# Reshaping a nanobody against a MarR family protein

A tyrosine on one helix marked the binding site on this MarR family protein from Planctomycetes bacterium Poly30, with a proline-bearing loop and short strands nearby. Nothing here was measured: every structure and effect was predicted.

Target sequence: MALKPQDLVVCLQLALPDYPEEWTYPELAGRLKLSISESNAATHRASAARLLTSGSGRSEKPRPVRASLLRFLEGGVPFAFYAHPGEMVRGVPTAHWAPPLSEQLVAMPQSLLVWPSAKGKARGQSLRPLYKTVPEAAAESESLYAALALVDALRVGRQRERKLAMSELSKLLESK

Starting nanobody: EVQLVESGGGLVQAGGSLRLSCVASGIDIEDYVLAWYRQPPGNERDWVATIILDFTFYADSVKGRFTVSRDNAKNTLYLQMNSLEPEDTATYYCWDIQNQIWGQGTLVTVSS

Folding the sequences together gives this model.
């Protein structure tokens, strides 16, 4: 089986310090706007890829392997999940046009990048979300929105944006 | 044509409060992403606060002291600044991320 974009998002959500360590598949599915069955399959694929633990054999839920996740974000995501800007649409700002990177980058020459979505009204070039319901999931969680925007900066950004995104992802995923 | 006009700046003593306004014309602010930046004397512009999807984001230096908000009926973005410090002295700018347009700025001076 091969890693899919939603599998990365599962790893990110479970690694964020404001998400409960004790969770259920229905809760995760609702959080990420995925089906329960897809959320379960995503955790299994992520465990097979060693981005999550395999569990203890007591039906314990897998846990993020932080070092592996950061390595995949830096070295894998820009190639495996690359993206290119598309048509002008309305949507939710992403990549380096969303916080936290937009706070560090001023006077950007390119057009705003957005996930196409009724959740947002900003006009910009479309960027295909990691999966269809990303904008809906992001609209319900500030930390998830920031993490997803940083991943998009890895997917579409140049060297400067990617370096800044990795720095911010490392901070955002830092355990308390 | 899109225009942003900041107001509410002035001289205030440390520990005081000010409320800045940014009135937009040519756009409906609920359809756009606006942010507050500030430029201390002799320094580069620094990000202060942004509102997106009704989420509010703040620079670490202002968290807990500043609050960003908007009033769509008045087409106005606000920055409530409490517990002001001399280091908050700067020209404050409203920024429209989509049109990449700055306002003219409003000067805030915090004296000790």
């Amino acid at each position: 089986m091969a890693l899919k974009p939603q599998d990365l998002v599962v790893c990110l959500q479970l690694a964020l310090p404001d998400y409960p360590e004790e969770w259920t598949y229905p809760e995760l599915a609702g959080r990420l706007k995925l089906s329960i069955s897809e959320s379960n399959a995503a955790t299994h694929r992520a465990s097979a890829a060693r981005l999550l633990t395999s569990g203890s054999g007591r039906s314990e839920k897998p846990r993020p392997v932080r070092a592996s996740l950061l390595r995949f974000l830096e070295g894998g995501v820009p190639f495996a999940f690359y993206a290119h800007p598309g048509e002008m649409v309305r949507g939710v700002p992403t990549a380096h046009w969303a916080p936290p990177l937009s706070e560090q980058l001023v006077a950007m020459p390119q057009s705003l990048l957005v996930w196409p979505s009724a959740k947002g009204k900003a006009r910009g070039q479309s960027l295909r979300p990691l999966y269809k319901t990303v904008p809906e999931a992001a609209a319900e969680s500030e930390s998830l929105y920031a993490a997803l925007a940083l991943v998009d900066a890895l997917r579409v950004g140049r060297q400067r944006e990617r370096k800044l995104a990795m720095s911010e992802l490392s901070k955002l995923l830092e355990s308390k | 044509e899109v225009q942003l006009v900041e107001s509410g700046g002035g001289l205030v003593q440390a520990g005081g409060s000010l409320r800045l306004s940014c009135v937009a014309s040519g756009i409906d602010i609920e359809d756009y992403v606006l942010a507050w930046y500030r430029q201390p004397p002799g320094n580069e512009r620094d990000w202060v606060a942004t509102i997106i999807l009704d989420f509010t984001f703040y620079a670490d230096s202002v968290k807990g002291r500043f609050t960003v908000s908007r009033d769509n009926a008045k087409n106005t973005l606000y920055l409530q600044m409490n517990s002001l410090e001399p280091e908050d002295t700067a020209t404050y700018y409203c920024w429209d991320i989509q049109n990449q347009i700055w306002g003219q700025g409003t000067l805030v001076t915090v004296s000790s």

Numbering runs sequentially along each chain, not by an antibody scheme. Swaps always refer to the binder.

At the start, the binder's CDR2 covered target P99 and Y145. Its CDR1 reached target K121, its CDR3 met target W97, M108 and L112, and its framework lay against target S102, E103 and V106.

## CDR2 and the helix around Y145

Round 1 made F55→Y + F57→L, and the binder showed a large predicted loss in affinity relative to the starting design. Both CDR2 phenylalanines had rested on target E142 and Y145, with F55 also covering target A139 and S141, and F57 target P99. The variant had no reliable pose, so neither the added hydroxyl nor the missing ring could be singled out.

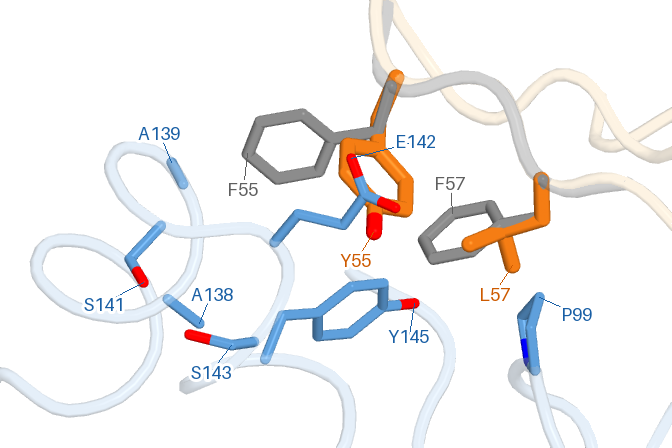
F55→Y + F57→L laid onto the earlier pose near target P99, E142 and Y145, with old side chains gray, new ones orange and target residues blue. In every panel, a dashed line is a polar contact in that particular model; the text goes by what most predictions agree on, which may be fewer bonds.

Round 2, F57→D + Q100→V, drew a predicted call of far worse, again without a dependable pose. In CDR3, Q100 had hydrogen-bonded to the backbone of target M108, which a valine side chain cannot do. Aspartate at 57 may also have been repelled by target E142.

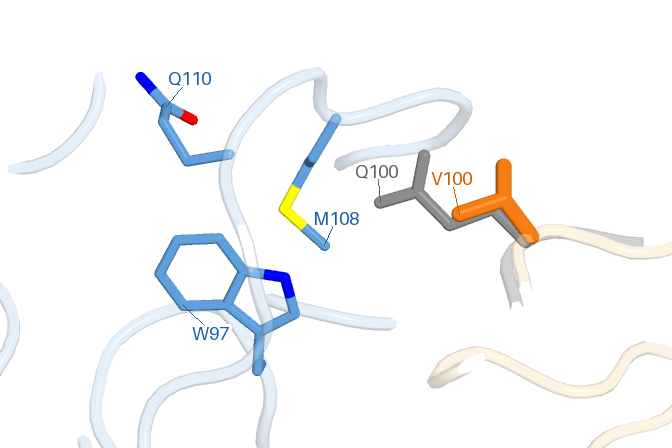
Q100→V laid onto the earlier pose near target W97, M108 and Q110.

Round 3 logged I52→A + F57→S. Predicted affinity worsened sharply, and no convincing pose emerged. Both original side chains had touched target P99 and Y145, so shrinking them together probably removed much of the nonpolar surface covering those rings.

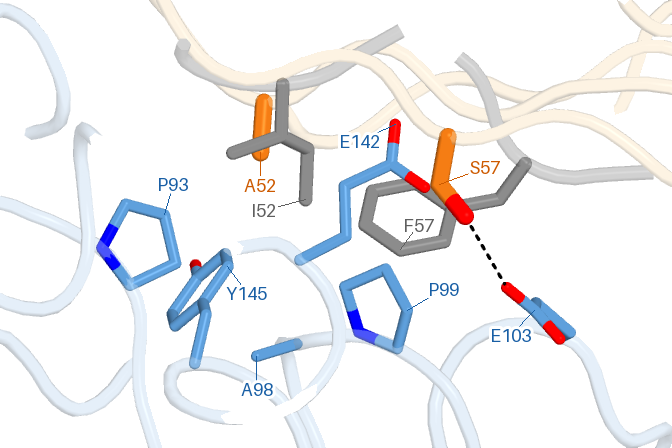
I52→A + F57→S near target P99, E142 and Y145.

After T50→N + F55→Y in round 4, modelled affinity fell far below the running best, with the pose unresolved. In CDR2, T50 had leaned on target P99, a partner that may suit threonine's methyl better than asparagine's amide. Tyrosine at 55 had now featured in two large losses, though never alone.

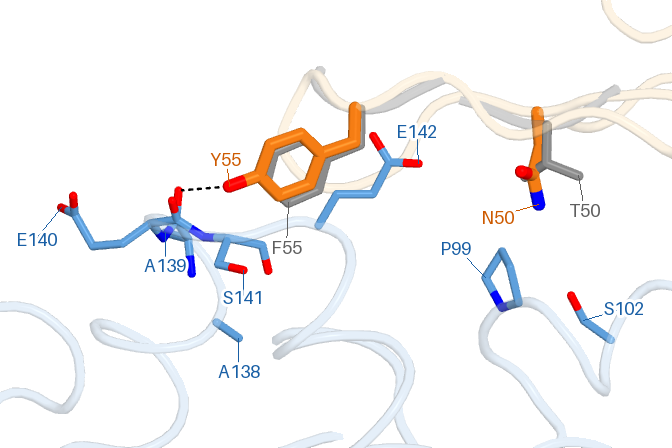
T50→N + F55→Y near target P99, A139 and E142.

Round 5, V33→Y + D54→K + F55→H, was predicted to bind better and became the running best. In CDR1, V33 had grazed target P93 and A122, while Y33 found no steady partner. D54 had lacked one too, but K54 formed a salt bridge with target E140. H55 kept the phenylalanine's contacts and added a hydrogen bond to the backbone of target A138. Either new polar contact could have helped this acidic stretch accept the binder.

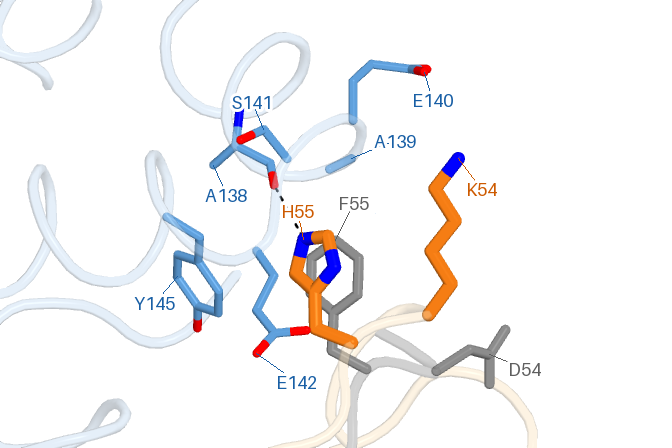
D54→K + F55→H near target A138, E140 and Y145.

## The loop around W97 and P99

Round 6 logged Y33→Q + T56→S + I97→S. Predicted affinity dropped steeply, leaving no trustworthy pose. Binder Y33 had made no steady contact and T56 only brushed target E142, but I97 in CDR3 had sat against target W97. Losing that hydrophobic pairing was a plausible cause.

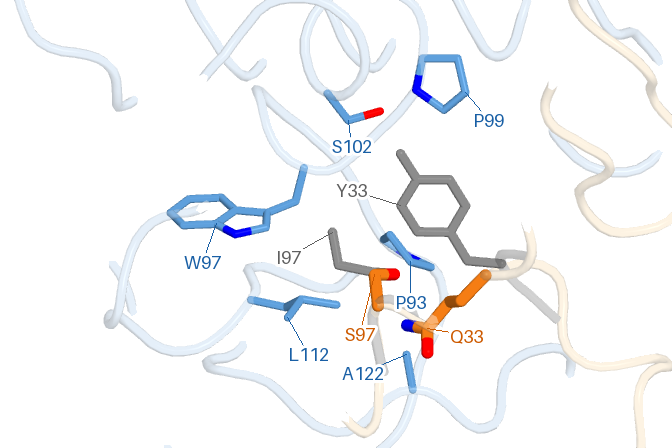
Y33→Q + I97→S laid onto the earlier pose near target W97, P99 and L112.

After I52→L + F57→M in round 7, the binder showed a large computed loss in affinity and could not be placed with confidence. Binder I52 had contacted target P93, P99 and Y145, and F57 target P99 and E142. Both replacements were hydrophobic, suggesting that shape mattered too: leucine branches farther from the backbone, and methionine has no flat ring.

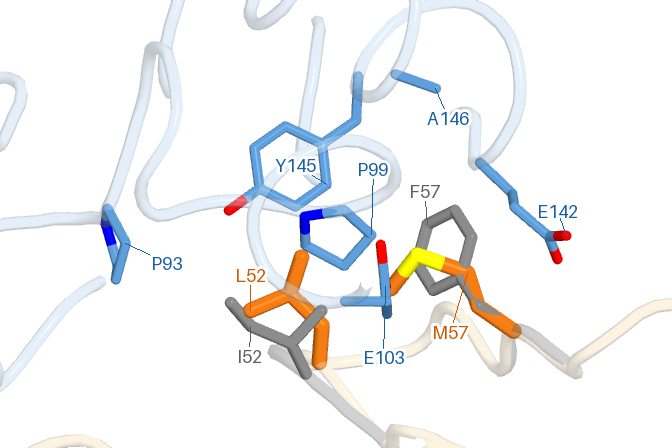
I52→L + F57→M laid onto the earlier pose near target P93, P99 and Y145.

Round 8, Y32→N + L53→N + F57→L, received a predicted call of far worse and gave no reliable pose. Binder Y32, in CDR1, had no steady contact at this stage. L53 had covered target V92 and A139, nonpolar partners poorly matched to asparagine, and F57's ring was again removed from target P99.

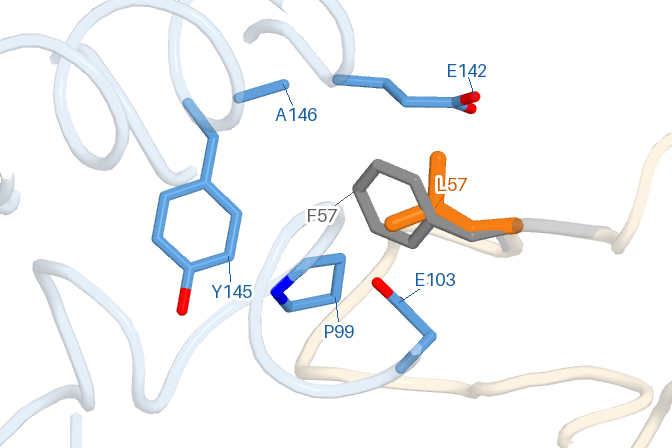
F57→L laid onto the earlier pose near target P99, E142 and Y145.

Round 9 logged Y33→F + F57→W. Modelled affinity worsened greatly. Yet binder F33 gained contacts with target P93 and L112, and the tryptophan kept target P99 and E142 while adding Y145. The contacts did not explain the loss, a reminder that touching more need not mean fitting better.

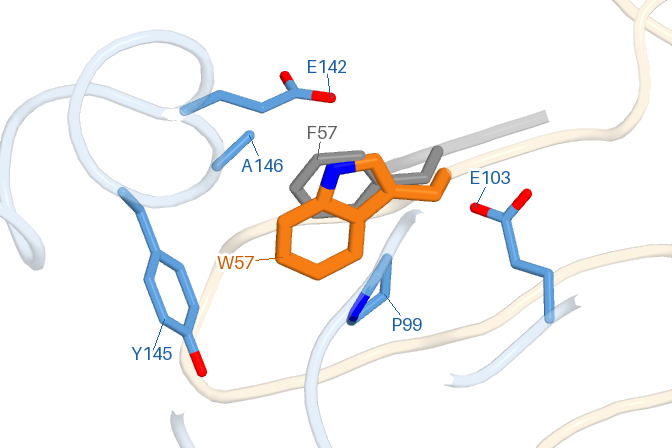
F57→W near target P99, E142 and Y145.

After I52→V + Q100→K in round 10, the binder showed a predicted gain in affinity, and both swaps were carried forward. V52 gave up target P93 but held P99 and Y145. Where Q100 had by then only skimmed target M108, K100 lay against target W97 and hydrogen-bonded to the backbone of M108 and Q110. Lysine's long stem and terminal amine plausibly suited both jobs. Elsewhere, binder D28 gained a salt bridge with target K121, and Q98 reached target R123.

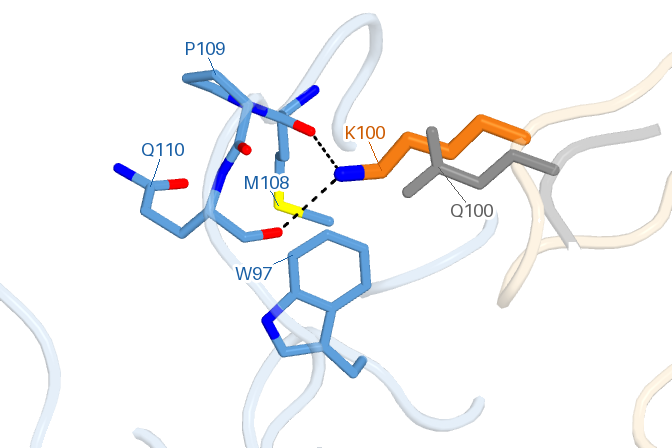
Q100→K near target W97, M108 and Q110.

Round 11, D28→E + Y33→F, drew a predicted call of no real difference and was not kept. In CDR1, E28 lost the salt bridge with target K121, although binder D31 picked up a contact there. Y33 had by now settled on target P99 and S102, hydrogen-bonding to the serine. F33 lost that bond but kept both contacts and added target P93, so the hydroxyl appeared dispensable here.

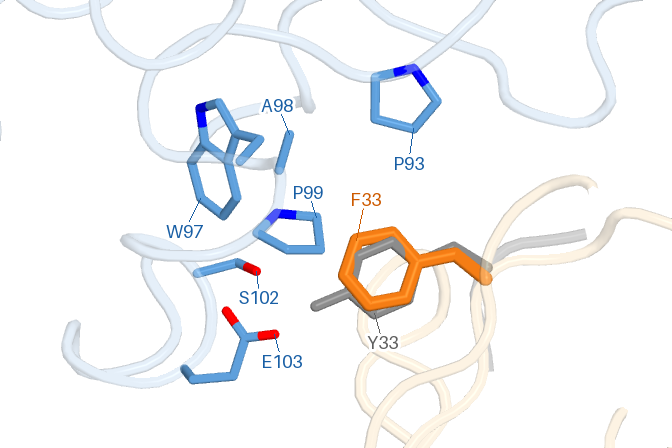
Y33→F near target P93, P99 and S102.

Round 12 logged E30→D + V52→I + T56→H. Predicted affinity was maintained, and the running best stood. Binder D30 lost a marginal contact with target K121, and D28's salt bridge disappeared. I52 regained target P93, while H56 preserved a backbone hydrogen bond to target E142, which needs no particular side chain. Isoleucine and valine thus seemed interchangeable at 52, hinting that K100 had mattered more in round 10.

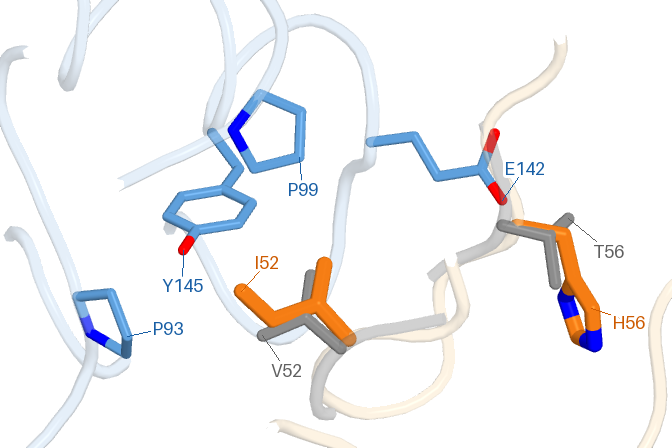
V52→I + T56→H near target P93, E142 and Y145.

## The strand from K121 to R123

After D28→I + Q98→E in round 13, predicted affinity rose, giving a new running best. I28 had no steady contact, forfeiting the salt bridge with target K121. In CDR3, E98 lost glutamine's hydrogen bond to the backbone of target R123, but stayed against A122 and R123 and added L112. Binder D31 and Y32 gained contacts with target K121 and A122, respectively. A negative charge may have suited this basic strand, although E98 showed no salt bridge.

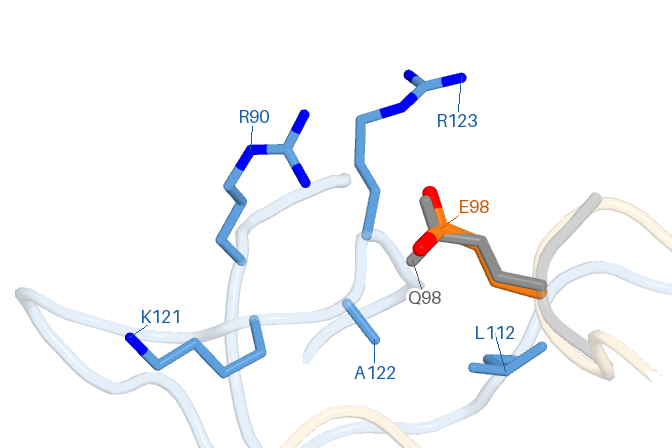
Q98→E near target L112, A122 and R123.

Round 14, Y32→N + V52→L + T56→I, earned a predicted call of far worse, with no settled pose. Binder Y32 had covered target K121 and A122, V52 had met target P99 and Y145, and T56 had bonded through its backbone to target E142. Losing the ring at 32 or the branching close to the backbone at 52 could each have contributed.

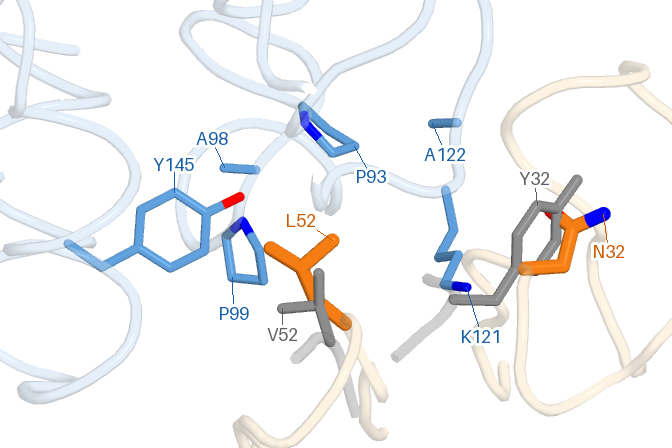
Y32→N + V52→L near target P99, K121, A122 and Y145.

Round 15 logged Y32→S + E98→L. Computed affinity worsened markedly. Binder S32 no longer held target K121 or A122, and L98 kept target L112 and A122 but lost R123. Binder Y33 also left target P99 and S102, and K100 left target P109. The K54 salt bridge to target E140, which had lapsed, returned without rescuing the design.

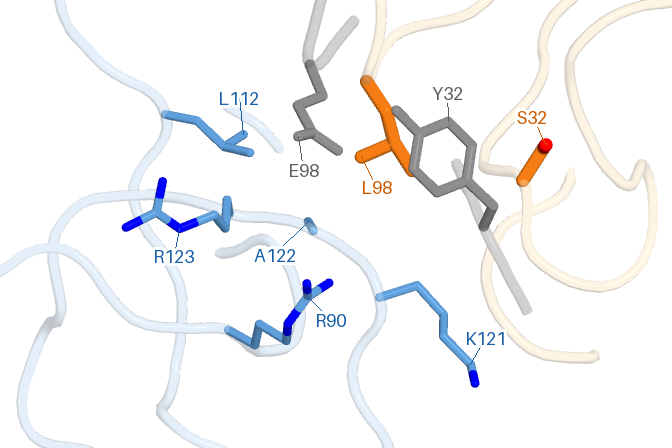
Y32→S + E98→L near target K121, A122 and R123.

After Y32→L + Y33→F in round 16, the binder showed a large predicted loss in affinity. L32 made no steady contact, while F33 shifted from target S102 toward P93, W97 and A98. Binder Y37 and T56 lost hydrogen bonds, and I97 left target W97, though K54 again reached target E140. Since F33 had been tolerated in round 11, losing Y32 was the likelier cause.

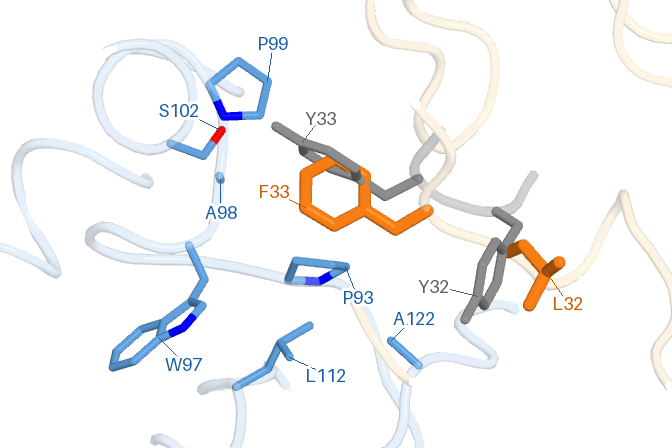
Y32→L + Y33→F near target W97, P99 and A122.

Round 17, I29→V + Y32→A, drew a predicted call of worse. Binder position 29 had no steady contact either way, and A32 lost target K121 and A122. Binder Y33 traded target S102 for a hydrogen bond to the backbone of W97, V52 gained target P93, and Y37 lost its bond to the backbone of target E103. The tyrosine at 32 may therefore have helped seat the wider interface.

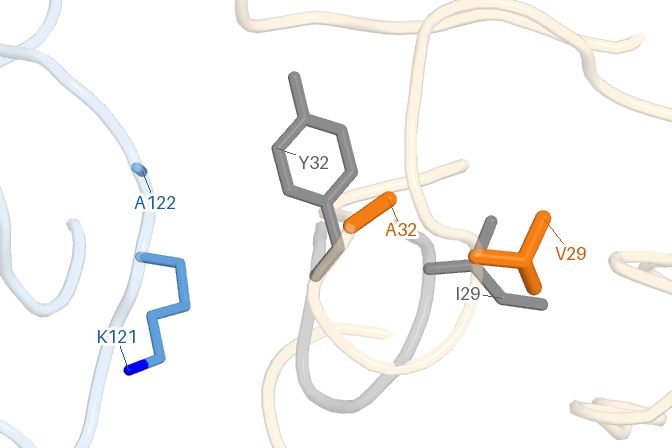
I29→V + Y32→A near target K121 and A122.

## The whole interface

The best design came from round 13 and carried D28→I + V33→Y + I52→V + D54→K + F55→H + Q98→E + Q100→K. It was predicted to bind far better than the start, with a confidently modelled interface.

Final nanobody: EVQLVESGGGLVQAGGSLRLSCVASGIIIEDYYLAWYRQPPGNERDWVATIVLKHTFYADSVKGRFTVSRDNAKNTLYLQMNSLEPEDTATYYCWDIENKIWGQGTLVTVSS

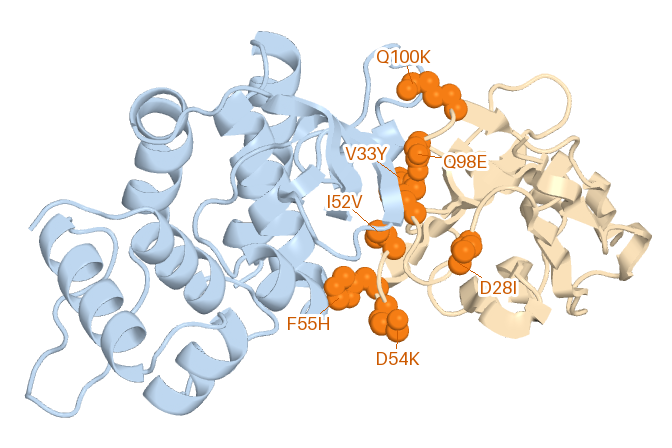
The final complex, with the target pale blue, the binder pale orange and side chains that differ from the start as orange spheres.

Because swaps always came in groups, preferences at single positions remained inferences. Over target P99 and Y145, the predictions favored phenylalanine at binder 57, valine or isoleucine at 52, and threonine at 50. Beside them, they favored leucine at 53 against target V92 and histidine at 55, a compact ring able to bond to the backbone of target A138.

Along the target's basic strand, they favored tyrosine at binder 32 and glutamate at 98. Around target W97, they favored isoleucine at 97 and lysine at 100, with an aromatic ring at 33 against target P99. Framework Y37, W47 and W102 covered target E103 and V106 but were never varied.

The predictions argued against replacing F57 or Y32, or placing tyrosine at 55 or leucine at 52. They also gave little reason to chase salt bridges to target K121 or E140, which came and went without tracking the outcome.